Shaping a minibinder to the strand edge of a DUF4468 protein

A phenylalanine on a β-strand is the most distinctive residue of this site, offering a partner both an aromatic ring to lean against and a backbone to pair with. It belongs to the target, a DUF4468 domain-containing protein from Flavobacterium magnum, shown here as what may be a single domain. The binder is a 77-residue miniprotein. All structures and binding changes described here are predictions of a computational model, not experimental observations.

Target sequence: MNFSCSPVKQIEKKISTIDKQIKNKPFRMSFNFDDQLETKMFENENGITKMNIEVMFHRPFVIGKFQIYFENDISFFIAEKVEGDYTANSNDKKYHVSEDNKIYINNWETFDVKVVGSDRSYLDKTGYMKLIDNALKDITESEKK

Starting binder sequence: MEIILRLIGDAEDFIRLVEENGFEATLIEESDDYSEYRLRYRDDADLSSEEQAAILSRAFRDLRDEGAKARAIARVQ

Folding the sequences together gives this model.
Amino acid sequence: MNFSCSPVKQIEKKISTIDKQIKNKPFRMSFNFDDQLETKMFENENGITKMNIEVMFHRPFVIGKFQIYFENDISFFIAEKVEGDYTANSNDKKYHVSEDNKIYINNWETFDVKVVGSDRSYLDKTGYMKLIDNALKDITESEKK
Amino acid sequence: MEIILRLIGDAEDFIRLVEENGFEATLIEESDDYSEYRLRYRDDADLSSEEQAAILSRAFRDLRDEGAKARAIARVQ
């Protein structure tokens, strides 16, 4: 055992705690077929704890599935699976995109992360911010209307 | 367990699919812009809220694959 808990172990403990806390608890879901966005959101009295987001991207054409964990409304971990097929125009060859990454976020503001899976996360910080903001708008604006 | 479902757009195909998947849907509110239903799983539920939500998600995806255009929001309690 290292002389102290690693950042990865600390993050994994927080994930486990959240998963236990949300079991059989209320949650919200939204489905937006126009934007091809599906969101499941868990909250407690302190804010958002977890979001599951499924979305279709267009470059390349792939489906991304994201599990995002929060503490004090700040993301500290992302599990992502991205999969899709496309055909190269030049030779009609089919290509398969498949990524399965775990992103341990030590500092969200600087995007200081450790990625397990590919060499890097599928999105950059701005990409994840847009993903989260779009999912939040979809849930909150639909409830108002 | 109680599921409150708000449907924006055409509800008929979605409610049919949800009922085919074992839910009883009761209309609780309707306006020009949306309809709201209470869903209750018909069998005495040993299904958790997560299992019922998974059935609901599958029904949504089936409707999407048939080309429907809709938005749905569910609050699961």

That phenylalanine is the target's F31, flanked by F27 and M29 along the strand and by F33 in the following loop. Binder residues A70, A72, A74 and V76 run antiparallel to this stretch, forming backbone hydrogen bonds with F33, F31, M29 and F27, respectively. The binder's second helix lies over the aromatic side chains and reaches the target's E38 and E54, while its I8 and I73 meet a target helix at S142. Each round is compared with the working design, the best sequence so far.

The first round combines A53F and A72V, and the calculation disfavors the pair. In the starting binder, A53 of the second helix touches the target's F27, and A72 of the pairing strand sits against F31. The variant yields no reliable bound structure, so crowding by the larger side chains is only a guess. The starting sequence remains the working design.

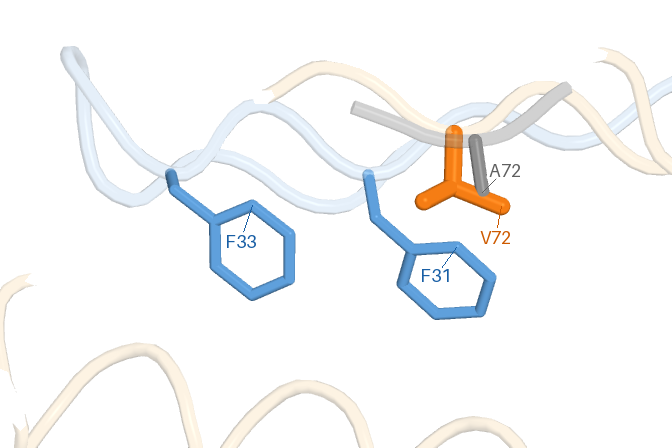
A72V near target F31 and F33, with the old side chain in gray, the new one in orange and target residues in blue. The close-ups each come from a single predicted structure, whose polar contacts are dashed; a bond that most other predictions lack is treated as absent in the text.

Round 2 makes the single substitution A70G, which is predicted to improve binding greatly. This loop residue, just before the pairing strand, loses its nonpolar contact with the target's F33 but keeps the backbone hydrogen bond and adds another to D34. Binder F14 and L56 now reach target F31, and binder F60 reaches N32, while the salt bridge from binder R61 to target E38 disappears. Glycine's small size and flexible backbone probably let the two proteins settle more closely. A70G enters the working design.

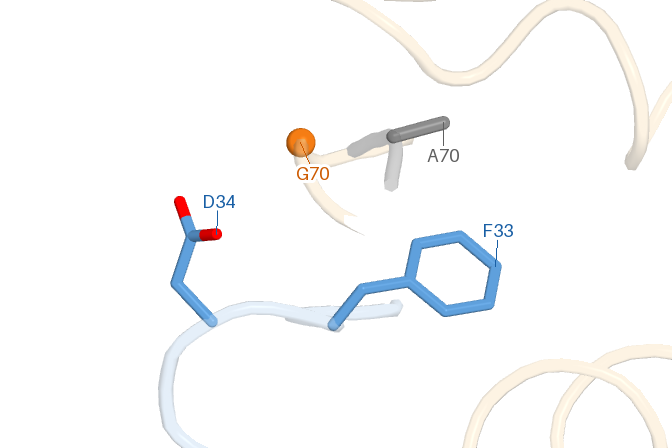
A70G beside target F33 and D34.

R6H and A72P, tested in round 3, give a much poorer predicted binder. In the binder's first strand, H6 rests against the target's S142, which arginine only grazed. P72 touches F33 as well as F31 and retains a backbone bond to F31, although proline has no amide hydrogen to donate and generally suits strand pairing poorly. The contacts just gained by binder F14, L56 and F60 vanish, and both substitutions are dropped.

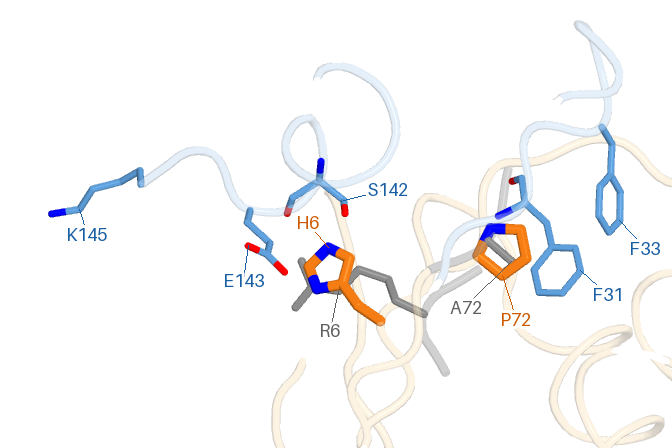
A72P and R6H with target F31, F33, S142, E143 and K145.

Round 4 introduces S49P and Q77L, a combination computed to be strongly unfavorable. Proline in the binder's second helix largely gives up serine's contact with the target's F27, while terminal L77 is as marginal to P26 as glutamine was. Binder F14 and L56 again leave target F31, and the R61 salt bridge to E38 returns. This suggests a slip toward the starting arrangement, and the working design stays as it is.

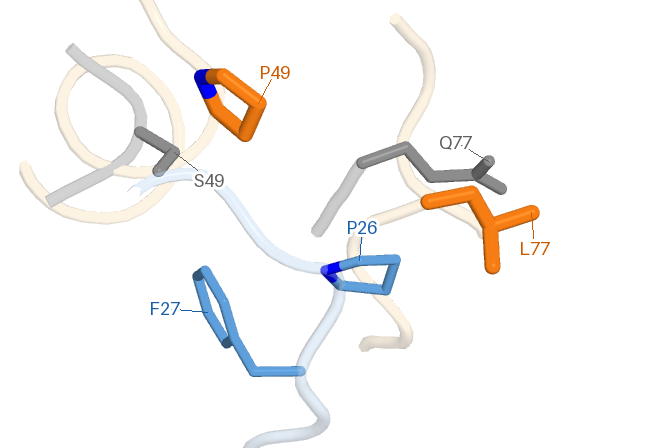
S49P and Q77L near target P26 and F27.

In round 5, A68G and Q77S together are favored by the calculation. G68, in the binder loop leading to the pairing strand, retains little of alanine's contact with the target's F33, whereas S77 now lies against P26. A more pliable loop or a better-seated terminus could explain the gain, but the two cannot be separated. Both are carried forward.

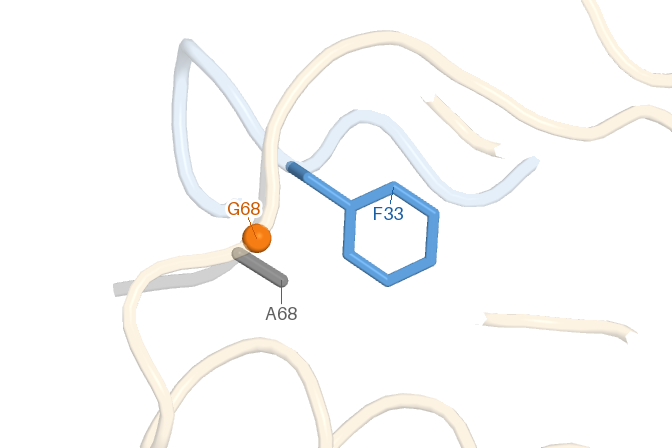
A68G beside target F33.

Round 6 tries G70M, and predicted binding is severely impaired. Methionine preserves the backbone bond to the target's F33 but loses the one to D34, and binder F14 parts from both F31 and F33. Since alanine also lacks the D34 bond, this position appears to work best with no side chain. Glycine stays.

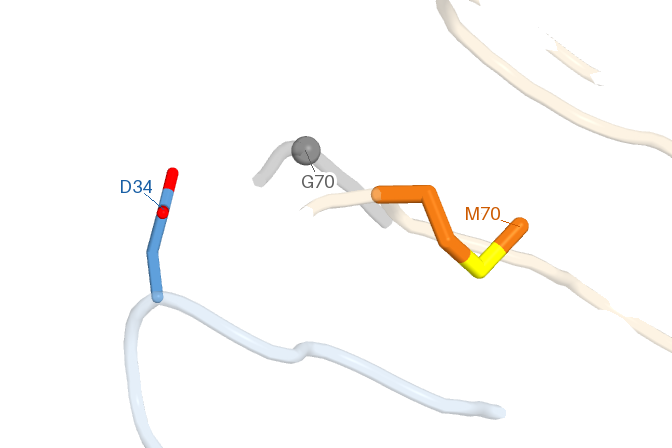
G70M near target D34.

The substitutions of round 7, F60K and G68P, make the design inferior by the score. From the binder's second helix, F60 spans the target's F31, N32, F33, Q36, L37 and E38, whereas lysine reaches only F31. P68 restores a contact with F33, but binder R64 loses its hold on target Q36, E54 and M56. A slender, charged chain is probably a poor replacement for a broad ring, though the proline may share the blame. Neither is kept.

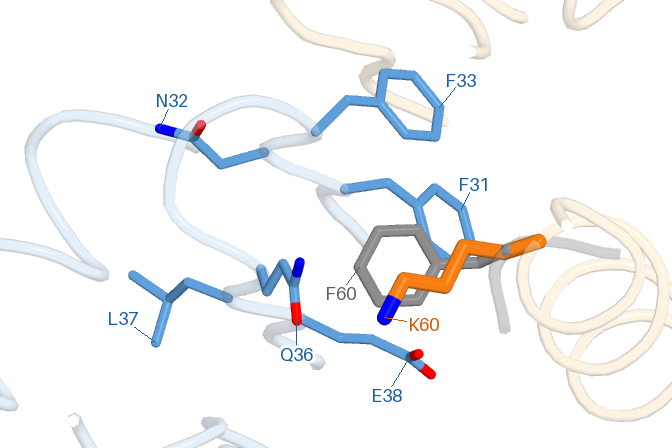
F60K with target F31, N32, F33, Q36, L37 and E38.

Round 8 pairs A72F with A74L and is heavily disfavored by the calculation. Both strand residues keep their backbone bonds and gain contacts, F72 with the target's F33 and L74 with M29. However, binder F14 and L56 lose target F31, and binder A53 loses M29. The added bulk seems to hold the binder's helices away from the target, and the alanines are retained.

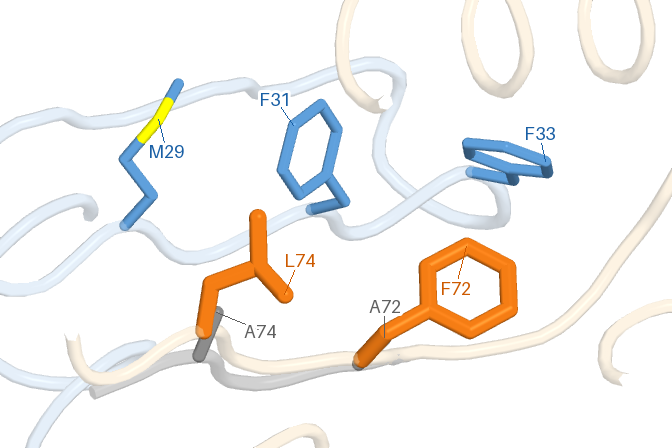
A72F and A74L against target M29, F31 and F33.

With S57V and F60V, round 9 produces a far poorer predicted binder. In the second helix, V57 trades serine's hydrogen bond to the target's E38 for a contact with F31, and V60 covers only F31 and F33. Binder R61 and R64 form salt bridges with E38, evidently without making up the loss. Valine's short reach and modest helix propensity may both matter. The pair is discarded.

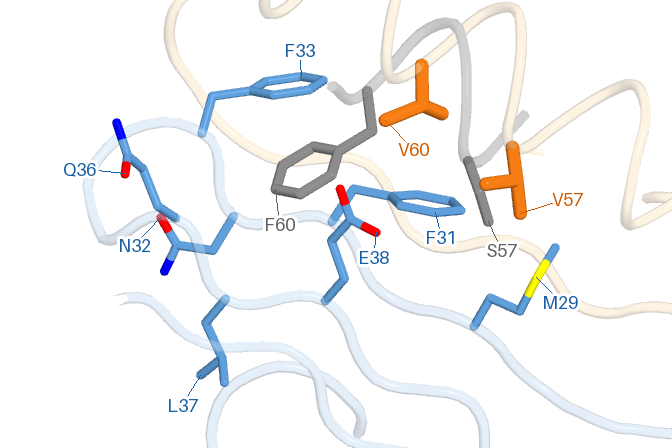
F60V and S57V among target M29, F31, N32, F33, Q36, L37 and E38.

Round 10 brings F14I and R75Q, which are predicted to impair binding sharply. In the binder's first helix, I14 keeps the target's F33 but no longer reaches F31. On the pairing strand, Q75 lies against target R28 as arginine did, so removing the neighboring like charge brings no visible rescue. Binder L56 and F60 also lose contacts, and the working design is unchanged.

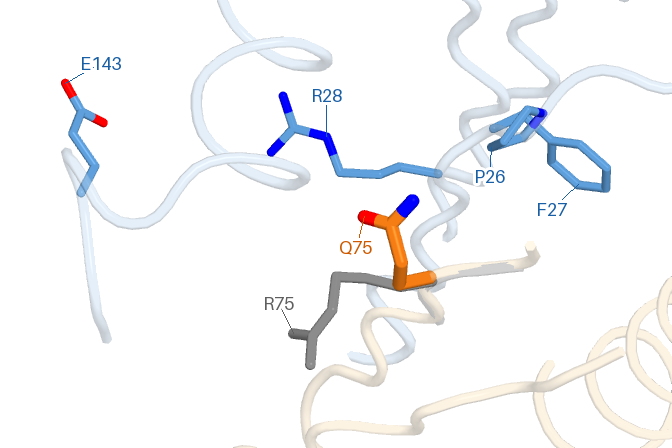
R75Q near target P26, F27, R28 and E143.

F14Y alone, in round 11, is computed to be highly unfavorable. Tyrosine also touches the target's F33 while losing F31, and again binder L56 leaves F31 and binder F60 leaves N32 and Q36. The added hydroxyl presumably fits badly in this nonpolar cluster. Together with the isoleucine variant, this suggests a need for phenylalanine's particular shape, and F14 remains.

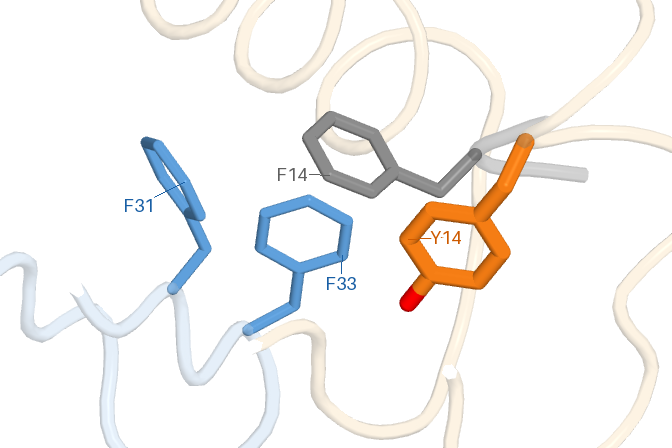
F14Y beside target F31 and F33.

Round 12 combines R6K with A72P, and the result is far inferior by the score. K6 preserves arginine's hydrogen bond to the backbone of target S142 and adds a contact with K145. P72 once more touches both F31 and F33, while binder F14 and L56 lose F31. Two similar setbacks cast suspicion on the shared proline, although it is never tested alone. Neither substitution is adopted.

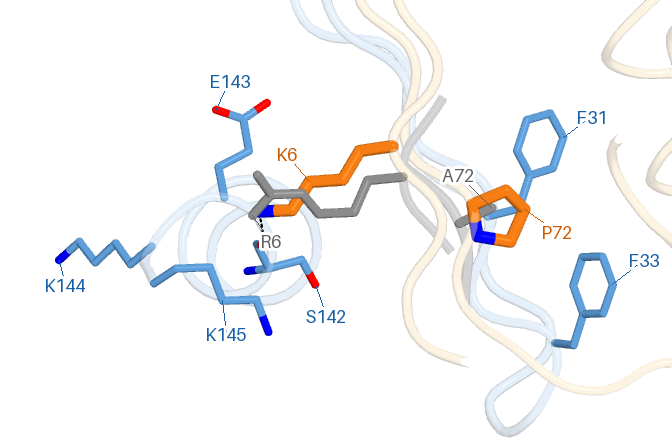
A72P and R6K with target F31, F33, S142, E143, K144 and K145.

A11M, the substitution in round 13, leaves predicted binding essentially unchanged. This binder loop residue touches the target's F33 as either alanine or methionine, so the extra length seems to be tolerated without finding a new partner. The working design keeps alanine.

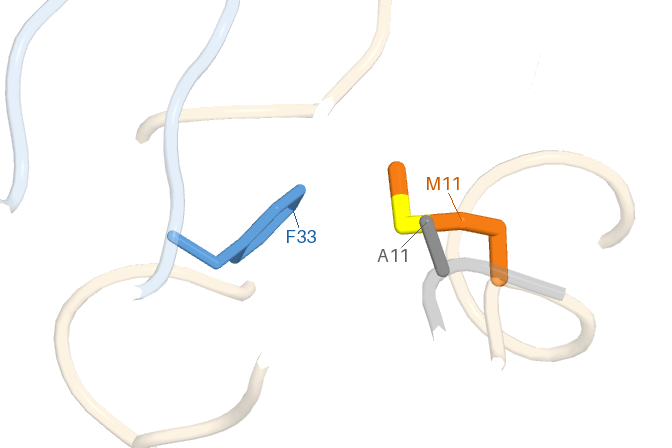
A11M beside target F33.

Round 14 tests L63V and A74G, which the calculation strongly disfavors. V63 in the second helix still meets the target's F33, and G74 still pairs with the backbone of M29, but binder A53 loses F27 and M29. These contacts do not fully explain so large a drop. Glycine may weaken the strand, or valine the helix, and both are set aside.

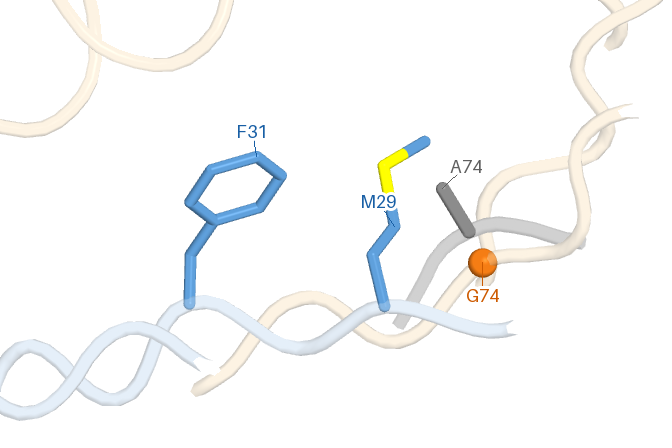
A74G near target M29 and F31.

In round 15, F14I and R71Y yield a much poorer predicted binder. On the pairing strand, Y71 keeps arginine's contact with the target's N32 and extends to D138 and E141, including a hydrogen bond to the D138 backbone. I14, however, has no consistent target partner, and binder L56 and F60 lose contacts as in the other position 14 variants. Gains at the helix apparently cannot offset a disturbed aromatic cluster, so the pair is rejected.

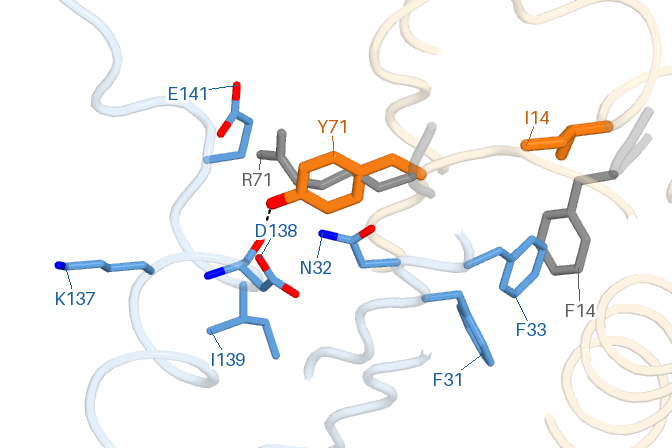
R71Y and F14I with target F31, N32, F33, K137, D138, I139 and E141.

Round 16 joins A53G with F60Y and is predicted to improve binding. G53 only skims the target's F27 and M29, which alanine contacted. Y60 keeps a ring against F31, N32, F33 and E38 and adds hydrogen bonds to the backbone of N32 and L37. A hydroxyl that finds polar partners is an attractive explanation, but the glycine's contribution is not isolated. Both enter the working design, even though binder S77 loses its contact with target P26.

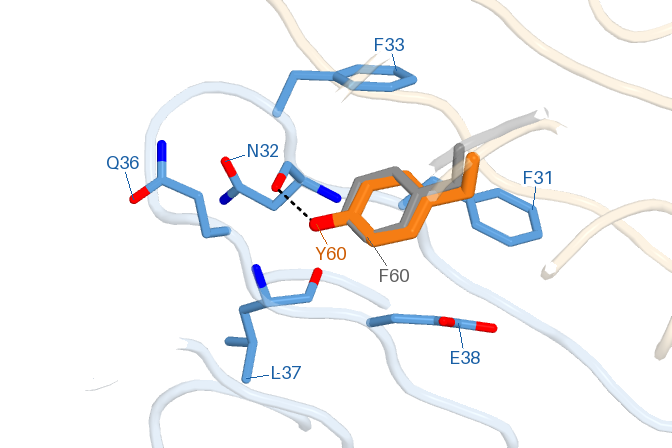
F60Y among target F31, N32, F33, Q36, L37 and E38.

For S48T and E50D, in round 17, the calculation finds no appreciable difference. These residues, around the start of the binder's second helix, previously made only glancing contacts. Both now touch and hydrogen-bond to the target's N24, and binder S49 bonds to the backbone of N24 and K25. Such peripheral bonds may do little more than replace bonds to water. The pair is not carried forward.

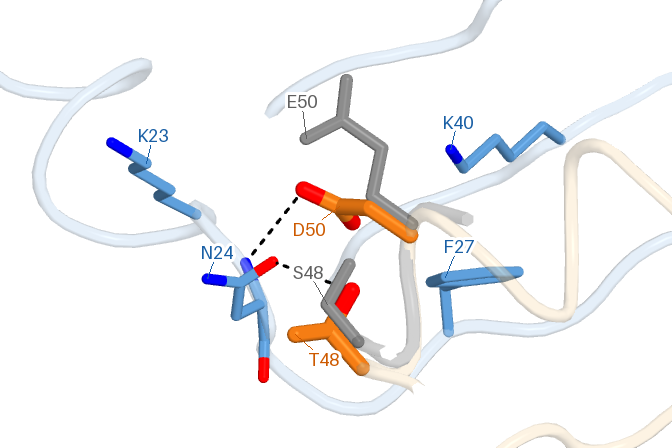
E50D and S48T near target K23, N24, F27 and K40.

Round 18 makes R64L and R71K, a pair computed to be roughly neutral. In the second helix, L64 gives up the salt bridge to the target's E54 and the contact with M56, keeps Q36 and gains F33. K71 leaves N32, keeps the bond to the D138 backbone and forms a salt bridge with E141. The exchanges may balance, or each may matter little. Both arginines stay.

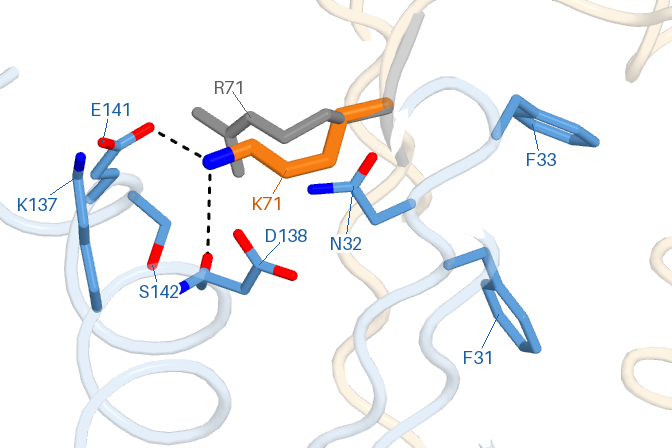
R71K with target F31, N32, F33, K137, D138, E141 and S142.

R61P and V76A, in round 19, are predicted to impair binding. R61 only brushed the target's E54, and proline has no lasting contact, while A76 keeps valine's backbone bond and contact with F27. Binder Y60, however, loses both its contact and its hydrogen bond with target N32. Proline may distort the helix beside it, although a smaller side chain on F27 could also contribute. Neither is retained.

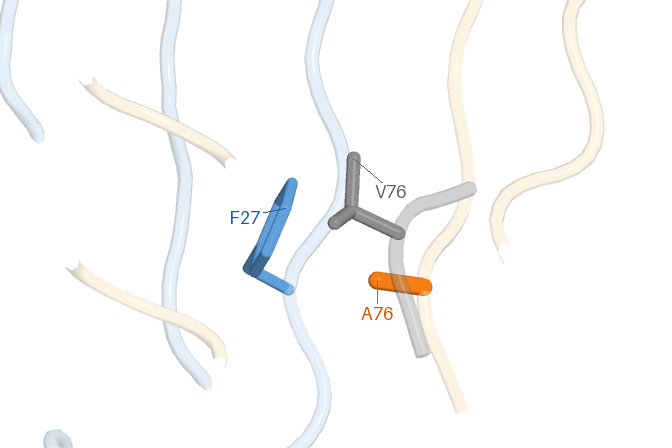
V76A beside target F27.

The best design overall is therefore that of round 16, carrying A53G, F60Y, A68G, A70G and Q77S. It is a far better predicted binder than the starting sequence, and its interface is modelled with confidence.

Final binder sequence: MEIILRLIGDAEDFIRLVEENGFEATLIEESDDYSEYRLRYRDDADLSSEEQGAILSRAYRDLRDEGGKGRAIARVS

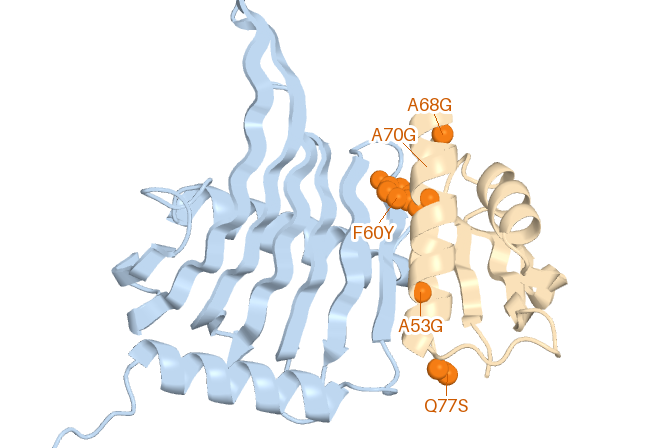
The final complex, with the target in pale blue, the binder in pale orange and side chains that differ from the start as orange spheres.

On this target, the predictions favor a binder that pairs a strand with the backbone from F27 to F33 and closes nonpolar side chains around F31 and F33. Binder position 70 does best as glycine, which permits the additional bond to target D34. Alanine appears to suit binder positions 72 and 74, with valine at 76 against target F27. Phenylalanine at binder position 14, accompanied by L56 and L63, covers the two target rings. Position 60 favors an aromatic side chain, and in the best design its tyrosine also bonds to the backbone of target N32 and L37, while binder S57 bonds to E38. Glycines at 53 and 68 and serine at 77 belong to favored pairs, but their individual value is unresolved.

The predictions argue against a side chain at binder position 70 and against even a hydroxyl added to F14. On the evidence of paired substitutions, they also discourage bulk or proline at 72, resizing 74, losing the ring at 60, and proline in the second helix. Extra peripheral hydrogen bonds and salt bridges bring little computed benefit and do not compensate for a looser fit around the target's F31.